Designing an antibody Fv against a HypC-family chaperone

The binder covered a patch of strands and loops, part hydrophobic and part charged, on a HypC/HybG/HupF family hydrogenase formation chaperone from Candidatus Hadarchaeia. All structures and binding effects here were computed rather than measured, and may be mistaken.

Target: MCWGVPGKVIDISGHTAIVDFGGVRKEVMVATKKISPNDLVMVHAGIVIGKLSLKDFLANVALYRDILVQNFLDFGINETAAREKATDETNKLLDSFGIHHKV

Starting Fv: VH: QVQLQQSGPRLVRPSQTLSLTCAISGDSVSASSPKVNWIRQSPSRGLEWLGYTWTGDDQINDYAVSVKSRITVNPDTSRNQFTLQLNSVTPEDTALYYCARDERLTPFAYWGQGTLVTVSS VL: QSALTQPASVSGSPGQSITISCTGTSSDVVNFNFVSWYQQHPDKAPKVLLYYVDERASGVSSRFSGSKSGNTASLTISGLQAEDQADYHCSSTADGGRSVFGGGTKLTVL

The two are predicted to dock like this:
């Protein structure tokens, strides 16, 4: 299973799109033909690899949160603080997209 | 239907600045965040992508490495117009210059008629 | 040295099929299906034929088809007609969404 970074499509032109990753917008390549502005997507290695339903998007945000936890642990943050920081970051992401969510 | 109308032919001396205009018209609803590409064509180099300007909430530019130190695109969203400036031109910049626009998953779906540019003393 | 290489010319007779190749010197030309093809008649701007390797643009005849294998994309024109005589350009999207073009292929219909 290919892990990606969750984001929201802002605009599409040709083979590329602008994707918002929670306040950071980047141009990425589009490998799928079935995306539109405002779609929730997964991006891997600079490429949109899939459009996600809200359910699947939230599942991928949870995986992304778990990766953040491990990164914080690797930086020496204790487990409780790492989980709080990762949850805060992913809730900020969801809030920026207008998604009300309980993880 | 989207149409791109370009400025007329240019004769420019070496070291001067080339200025070209591309005006976009047609179905403005589908162009809410227009992206315009510039492409030039010469017998020696064929088609050469020069860059794009993407005018959304923020302006995003990306230019070909070969020209990025000399190129600027100035959008005028009130007139739906883009002006290309290429500084310090040489005879190697002699070419037919096109502006082009994507359709949603189709790159370079619409092309202007081209502007012939000759750089000569 | 171009990132995309095309033959300088090809020819065919009416009714035949011809194929034009577009070969990349790196894997980014073919590894995500970002190849497109353009037809250009004399004194005209290019017109898009195909994108994503094999998707026909609106209004393009099914006589035009695309494929890829390894680092080579191909444009095939079946049932060759006199009006197919034109220049043909391949394009791909490379590093960071930057576009590159092949050198172009002149098709002569004999």
């Amino acid at each position: 299973m290919c892990w990606g970074v969750p984001g929201k499509v802002i605009d599409i032109s040709g083979h590329t799109a602008i994707v918002d990753f929670g306040g950071v917008r980047k141009e990425v390549m589009v490998a799928t033909k079935k995306i539109s502005p405002n779609d929730l997507v997964m991006v891997h290695a600079g490429i949109v690899i899939g459009k996600l339903s809200l359910k699947d998007f939230l599942a991928n945000v949870a995986l992304y949160r778990d990766i953040l936890v491990q990164n914080f642990l690797d930086f020496g943050i204790n487990e409780t603080a790492a989980r709080e920081k990762a949850t805060d970051e992913t809730n900020k992401l969801l809030d920026s997209f207008g998604i009300h969510h309980k993880v | 239907q989207v149409q791109l109308q370009q400025s007329g032919p240019r004769l420019v001396r070496p070291s001067q600045t080339l200025s070209l205009t591309c005006a976009i018209s047609g179905d403005s609803v589908s162009a809410s965040s227009p992206k315009v590409n510039w492409i030039r064509q010469s017998p020696s180099r064929g088609l050469e992508w020069l860059g794009y300007t993407w005018t959304g909430d923020d302006q995003i530019n990306d230019y070909a490495v070969s020209v990025k130190s000399r190129i600027t695109v100035n959008p005028d969203t009130s007139r739906n117009q883009f002006t290309l400036q290429l500084n310090s031109v040489t005879p190697e910049d002699t070419a037919l210059y096109y502006c082009a626009r994507d359709e949603r998953l189709t790159p370079f779906a619409y092309w202007g008629q081209g502007t012939l540019v000759t750089v000569s003393s | 040295q171009s990132a995309l290489t095309q033959p300088a010319s090809v020819s065919g007779s009416p009714g035949q099929s011809i194929t034009i190749s577009c070969t990349g010197t790196s894997s980014d030309v073919v590894n995500f299906n970002f190849v497109s093809w353009y037809q250009q008649h004399p004194d005209k701007a290019p017109k898009v034929l195909l994108y994503y390797v094999d998707e026909r643009a609106s209004g393009v005849s099914s006589r035009f088809s695309g494929s890829k294998s390894g680092n080579t994309a191909s444009l095939t024109i079946s049932g060759l007609q006199a009006e197919d005589q034109a220049d043909y350009h391949c394009s791909s999207t490379a590093d960071g969404g930057r576009s590159v073009f092949g050198g172009g292929t002149k098709l002569t219909v004999l």

Numbering is sequential along each chain. Binder residues are marked heavy-chain or light-chain, and unmarked ones are the target's. Each variant was built on the best design so far, the baseline.

1. With threonine in place of heavy-chain Asp102, isoleucine in place of heavy-chain Arg104 and alanine in place of light-chain Val35, predicted binding weakened. The aspartate had hydrogen-bonded to Ser13 and the arginine to the Ile35 backbone, while the valine only grazed His15. Losing those bonds may have mattered, but the variant could not be placed reliably on the target.

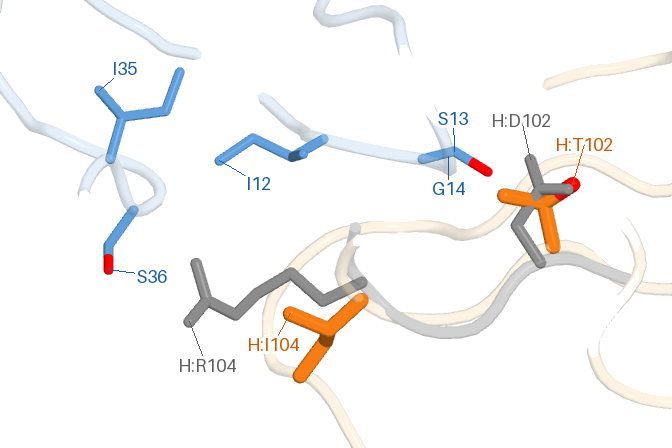
Heavy-chain Thr102 and Ile104 near Ser13 and Ile35, with old side chains gray, new ones orange and target residues blue. These views use one predicted model apiece and draw its polar contacts as dashes; the text goes by what most predictions agree on, which may be fewer bonds.

2. Given asparagine in place of heavy-chain Asp102, threonine in place of heavy-chain Pro107 and methionine in place of light-chain Phe34, the Fv was predicted to bind less strongly. All three originals had touched the Ser13 to His15 turn, and the phenylalanine also covered Met29, Val30 and Ala31. The new geometry was uncertain, though a flexible methionine might cover that patch less well than a ring.

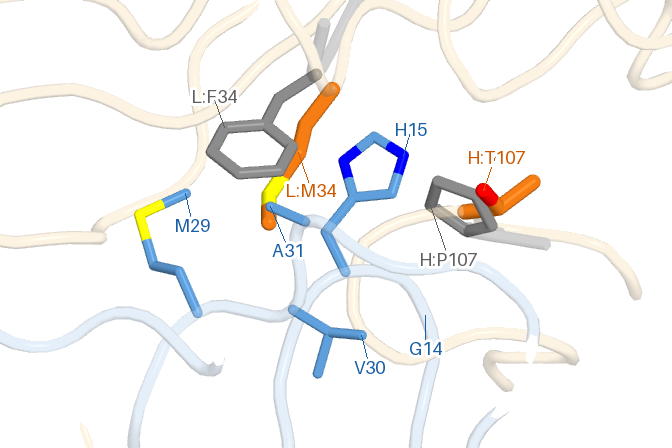
Light-chain Met34 and heavy-chain Thr107, overlaid on the baseline pose near Gly14, His15 and Met29.

3. Arginine in place of heavy-chain Thr106, alanine in place of heavy-chain Pro107 and arginine in place of light-chain Tyr52 gave a weaker modelled complex. The proline had rested on Gly14 and His15, and the tyrosine on His15 and Lys33. No dependable structure emerged, so repulsion between the added positive charge and Lys33 is only a possibility.

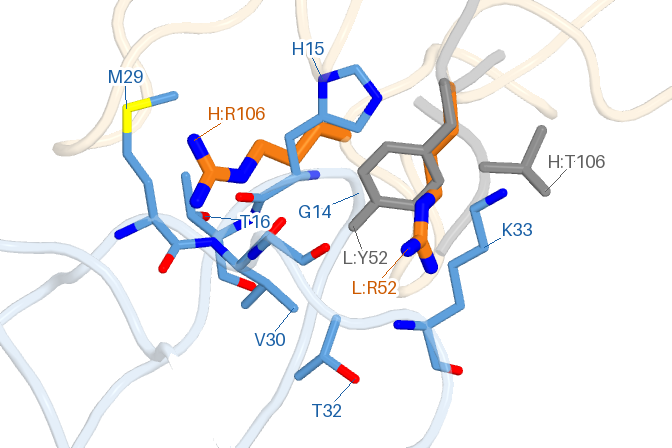
Light-chain Arg52 and heavy-chain Arg106, overlaid on the baseline pose near Gly14, His15 and Lys33.

4. Between the baseline and a variant with valine in place of heavy-chain Tyr52, phenylalanine in place of light-chain Tyr52 and glutamate in place of light-chain Asp54, the better predicted binder was the baseline. The heavy-chain tyrosine had hydrogen-bonded to Glu27, and the light-chain one to the Val30 backbone. The new contacts were unresolved, but removing both hydroxyls was a plausible cost.

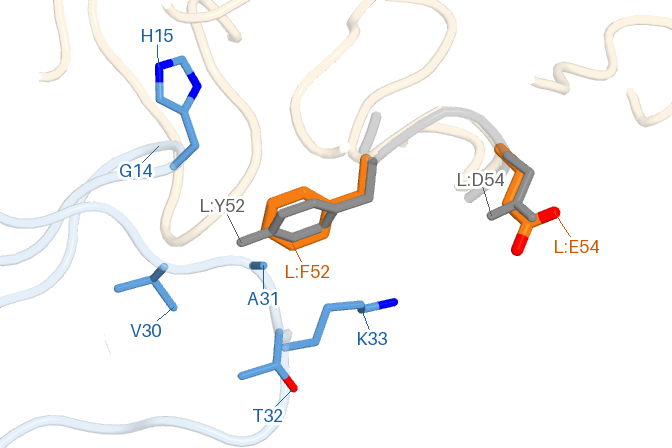
Light-chain Phe52 and Glu54 near His15, Val30 and Lys33.

5. When tyrosine went in place of both heavy-chain Pro107 and light-chain Phe34, with methionine in place of light-chain Tyr52, computed binding weakened. All three originals had pressed against His15. Reshaping its surroundings probably spoiled the fit, although the model was too uncertain to show how.

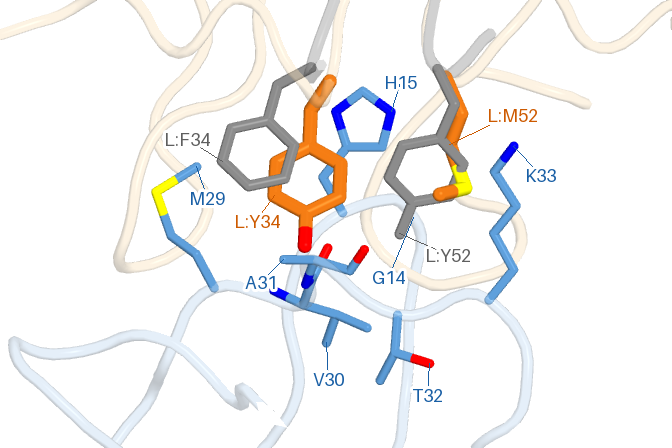
Light-chain Tyr34 and Met52, overlaid on the baseline pose near His15, Met29 and Lys33.

6. With serine in place of heavy-chain Asp58, lysine in place of heavy-chain Ile60 and valine in place of heavy-chain Thr106, the Fv was expected to bind more strongly. The lysine traded the isoleucine's contact with Ile18 for packing and a salt bridge with Glu27. The serine took over Ile18, whereas the aspartate had lacked a steady partner, and the valine skimmed Gly14 as before. Covering both strand residues may have outweighed a lost bond between the light-chain Phe34 backbone and His15. This variant replaced the starting design as the baseline.

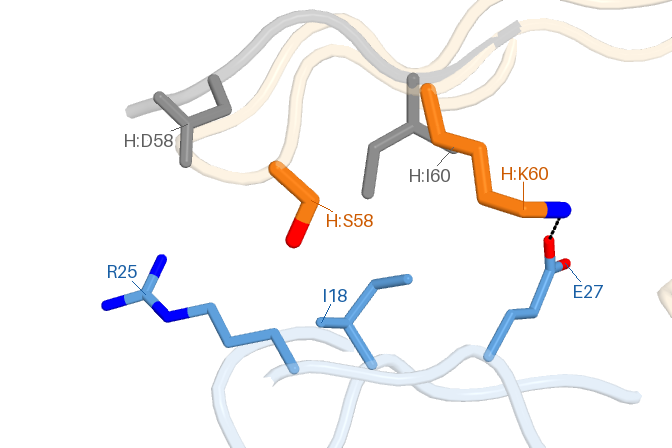
Heavy-chain Lys60 and Ser58 near Ile18, Arg25 and Glu27.

7. Isoleucine in place of heavy-chain Arg104, threonine in place of heavy-chain Leu105 and glutamate in place of light-chain Asp54 made the predicted complex weaker. The isoleucine still met Ile12 and gained a backbone bond to Gly14, but lost the arginine's bond to the Ile35 backbone. The threonine stayed against Lys33, while the glutamate had no lasting contact. Threonine's smaller hydrophobic surface may have contributed.

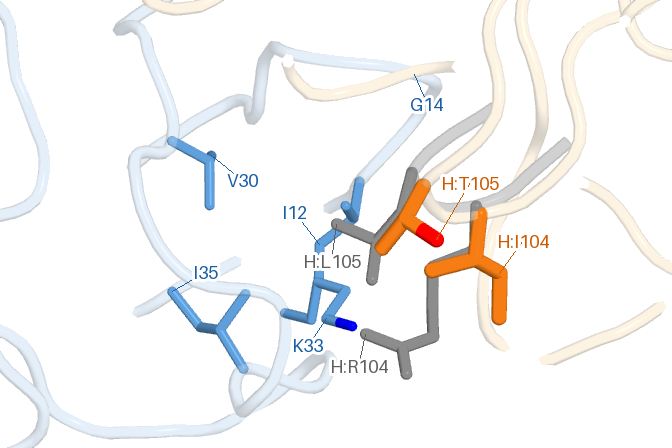
Heavy-chain Ile104 and Thr105 near Ile12, Lys33 and Ile35.

8. Against a variant with glutamine in place of heavy-chain Pro34, glycine in place of light-chain Glu55 and leucine in place of light-chain Asp95, the baseline was the better predicted binder. The leucine found Ile47, and the glutamine gave up only faint contacts. Glycine, however, removed the salt bridge to Lys33, which likely cost more than the new packing returned.

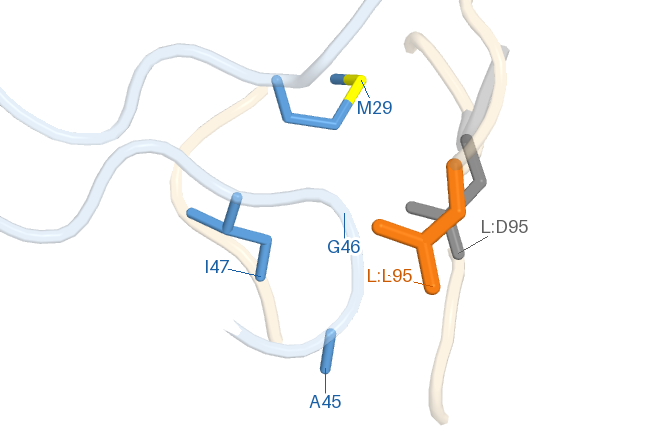
Light-chain Leu95 near Met29 and Ile47.

9. When the baseline received tyrosine in place of light-chain Phe34, phenylalanine in place of light-chain Glu55 and valine in place of light-chain Ala94, predicted binding fell sharply. Phenylalanine could not keep the Lys33 salt bridge, and tyrosine added a hydroxyl to the ring that had covered His15 and the nonpolar Met29 to Ala31 stretch. Either could have hurt, but there was no trustworthy pose to check.

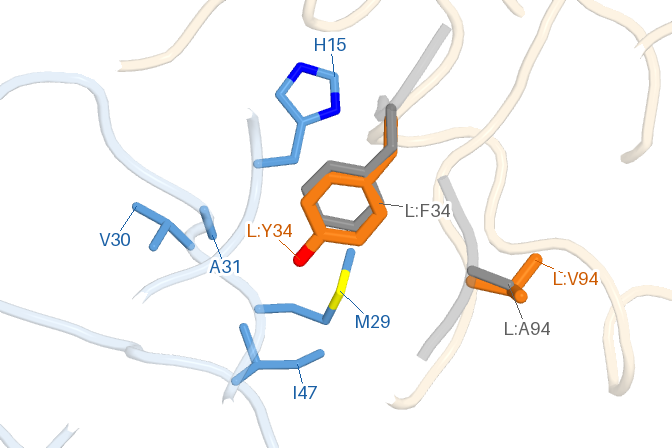
Light-chain Tyr34 and Val94 near His15, Met29 and Ala31.

10. Given lysine in place of heavy-chain Pro34, glycine in place of heavy-chain Leu105 and serine in place of light-chain Asp54, the Fv was computed to bind less strongly. The glycine kept the backbone bond to Gly14 and added one to His15, but lost the leucine's packing against Lys33. Heavy-chain Pro107 also eased off Gly14, and light-chain Tyr52 off Lys33. The other two positions were marginal, so I suspect the missing bulk.

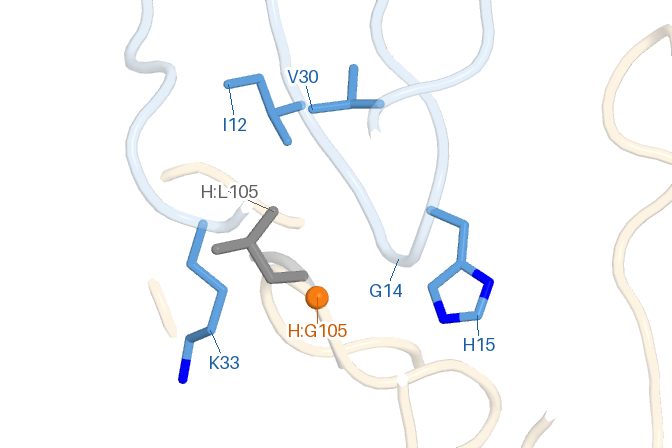
Heavy-chain Gly105 near Gly14, His15 and Lys33.

11. With arginine in place of both heavy-chain Ser32 and light-chain Phe34, and asparagine in place of heavy-chain Lys35, the modelled complex was much weaker. The lysine had linked Ser13, Thr16 and Glu27 through hydrogen bonds and a salt bridge, a network that short, neutral asparagine was unlikely to sustain. A charge also replaced the ring over Met29 and Val30. Both explanations are tentative, since the variant's placement was unreliable.

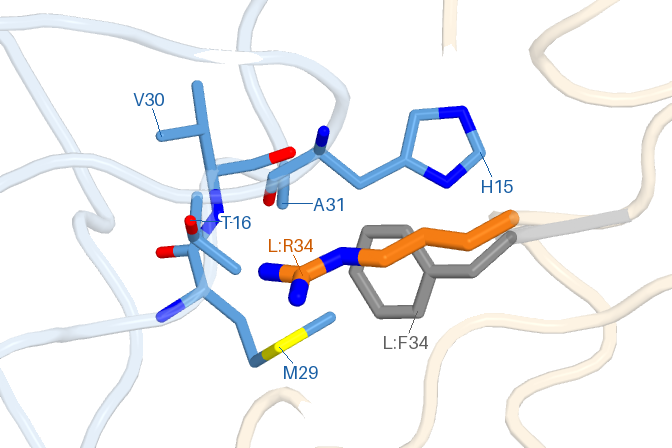
Light-chain Arg34, overlaid on the baseline pose near His15, Met29 and Val30.

12. Of the baseline and a variant with arginine in place of heavy-chain Gly56, alanine in place of heavy-chain Pro107 and aspartate in place of light-chain Gly96, the prediction favored the baseline. Neither new charge found a steady partner, and alanine only brushed Gly14 and His15, where proline had sat closely. The salt bridge from heavy-chain Lys60 to Glu27 and the heavy-chain Glu103 backbone bond to Gly14 also disappeared, suggesting a wider disturbance.

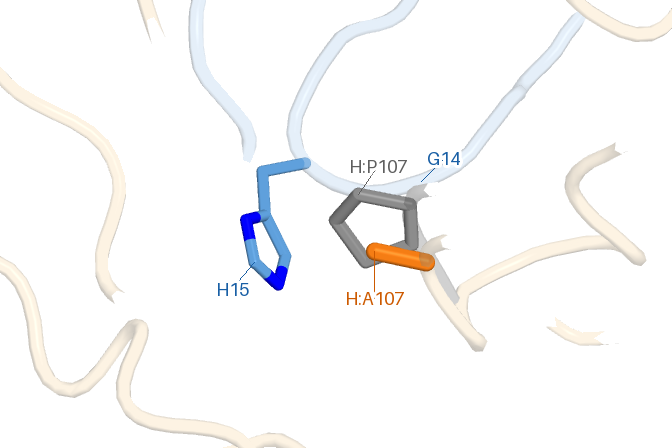
Heavy-chain Ala107 near Gly14 and His15.

13. Introducing asparagine in place of light-chain Glu55, isoleucine in place of light-chain Gly96 and glutamine in place of light-chain Gly97 weakened predicted binding. Both former glycines now leaned on Glu27, and the isoleucine also on Val28 and Met29. That apparently did not compensate for the Lys33 salt bridge becoming a neutral partner's hydrogen bond, or for light-chain Thr93 losing its packing against His15.

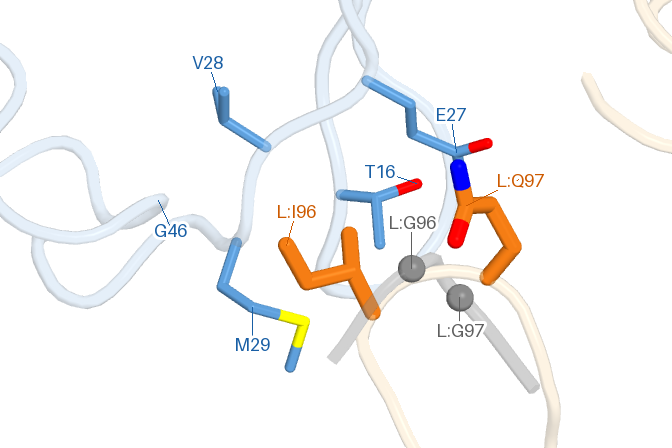
Light-chain Ile96 and Gln97 near Glu27, Val28 and Met29.

14. With serine in place of heavy-chain Val29, arginine in place of heavy-chain Asp57 and phenylalanine in place of heavy-chain Leu105, the Fv was predicted to bind more strongly. Where the aspartate had scarcely reached the target, the longer arginine hydrogen-bonded to Asn38 and the Ile10 backbone, while its own backbone bonded to Arg25. The phenylalanine kept the leucine's Gly14 and Lys33 contacts and added the hydrophobic Ile12 and Val30. The serine made no steady contact, so the other two changes were the likelier contributors, though neither was tested alone. All three were carried forward.

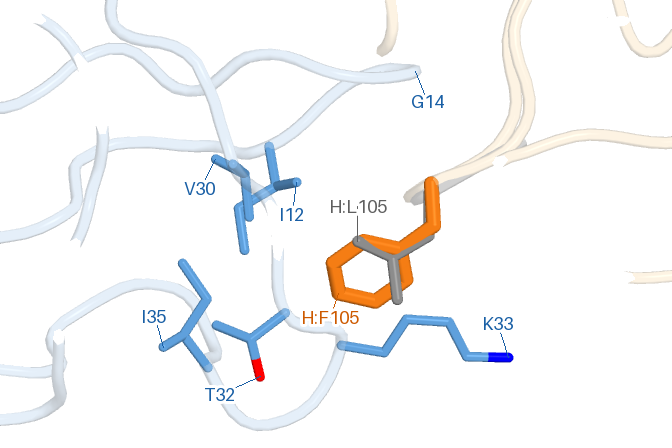
Heavy-chain Phe105 near Ile12, Val30 and Lys33.

15. With lysine in place of heavy-chain Pro34 and leucine in place of both heavy-chain Lys60 and light-chain Ala94, the predicted complex was about as tight as before. Heavy-chain Leu60 lost the salt bridge but lay against both Ile18 and Glu27, while the other two positions stayed peripheral. Packing may have substituted for charge, though hydrogen bonds also shifted elsewhere. The baseline was retained.

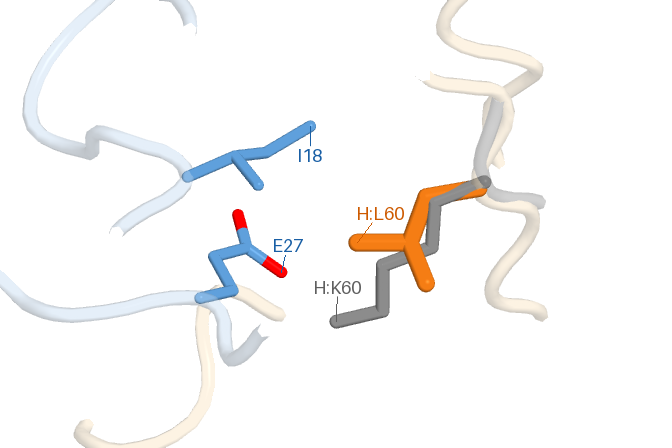
Heavy-chain Leu60 near Ile18 and Glu27.

The best design overall was variant 14: VH: QVQLQQSGPRLVRPSQTLSLTCAISGDSSSASSPKVNWIRQSPSRGLEWLGYTWTGRSQKNDYAVSVKSRITVNPDTSRNQFTLQLNSVTPEDTALYYCARDERFVPFAYWGQGTLVTVSS VL: QSALTQPASVSGSPGQSITISCTGTSSDVVNFNFVSWYQQHPDKAPKVLLYYVDERASGVSSRFSGSKSGNTASLTISGLQAEDQADYHCSSTADGGRSVFGGGTKLTVL

It differed from the start by heavy-chain Ser29, Arg57, Ser58, Lys60, Phe105 and Val106. Its predicted binding was far better, with moderate confidence in the modelled interface.

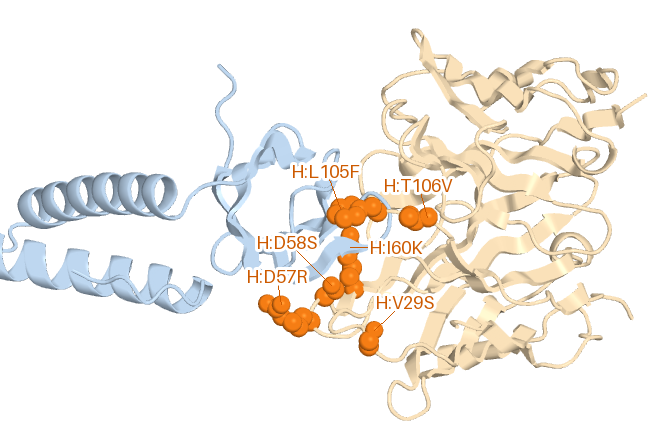
The final complex, with the target pale blue, the binder pale orange and the changed side chains as orange spheres.

For this target, the predictions favored keeping the residues around the Ser13 to His15 turn: heavy-chain Lys35 and Asp102 for polar bonds, heavy-chain Pro107 for close packing, and the light-chain Phe34 and Tyr52 rings against His15. They also favored an acid at light-chain position 55 for Lys33 and a large hydrophobic side chain at heavy-chain position 105. Along the strands, where heavy-chain Tyr52 and Trp54 supplied aromatic packing, they favored a long hydrogen-bond donor at heavy-chain position 57 and either lysine or leucine at heavy-chain position 60. Because changes came in threes, each preference is an inference. The things to avoid appeared to be shrinking the heavy-chain CDR3 contact residues, replacing the rings beside His15 and taking away Lys33's acidic partner.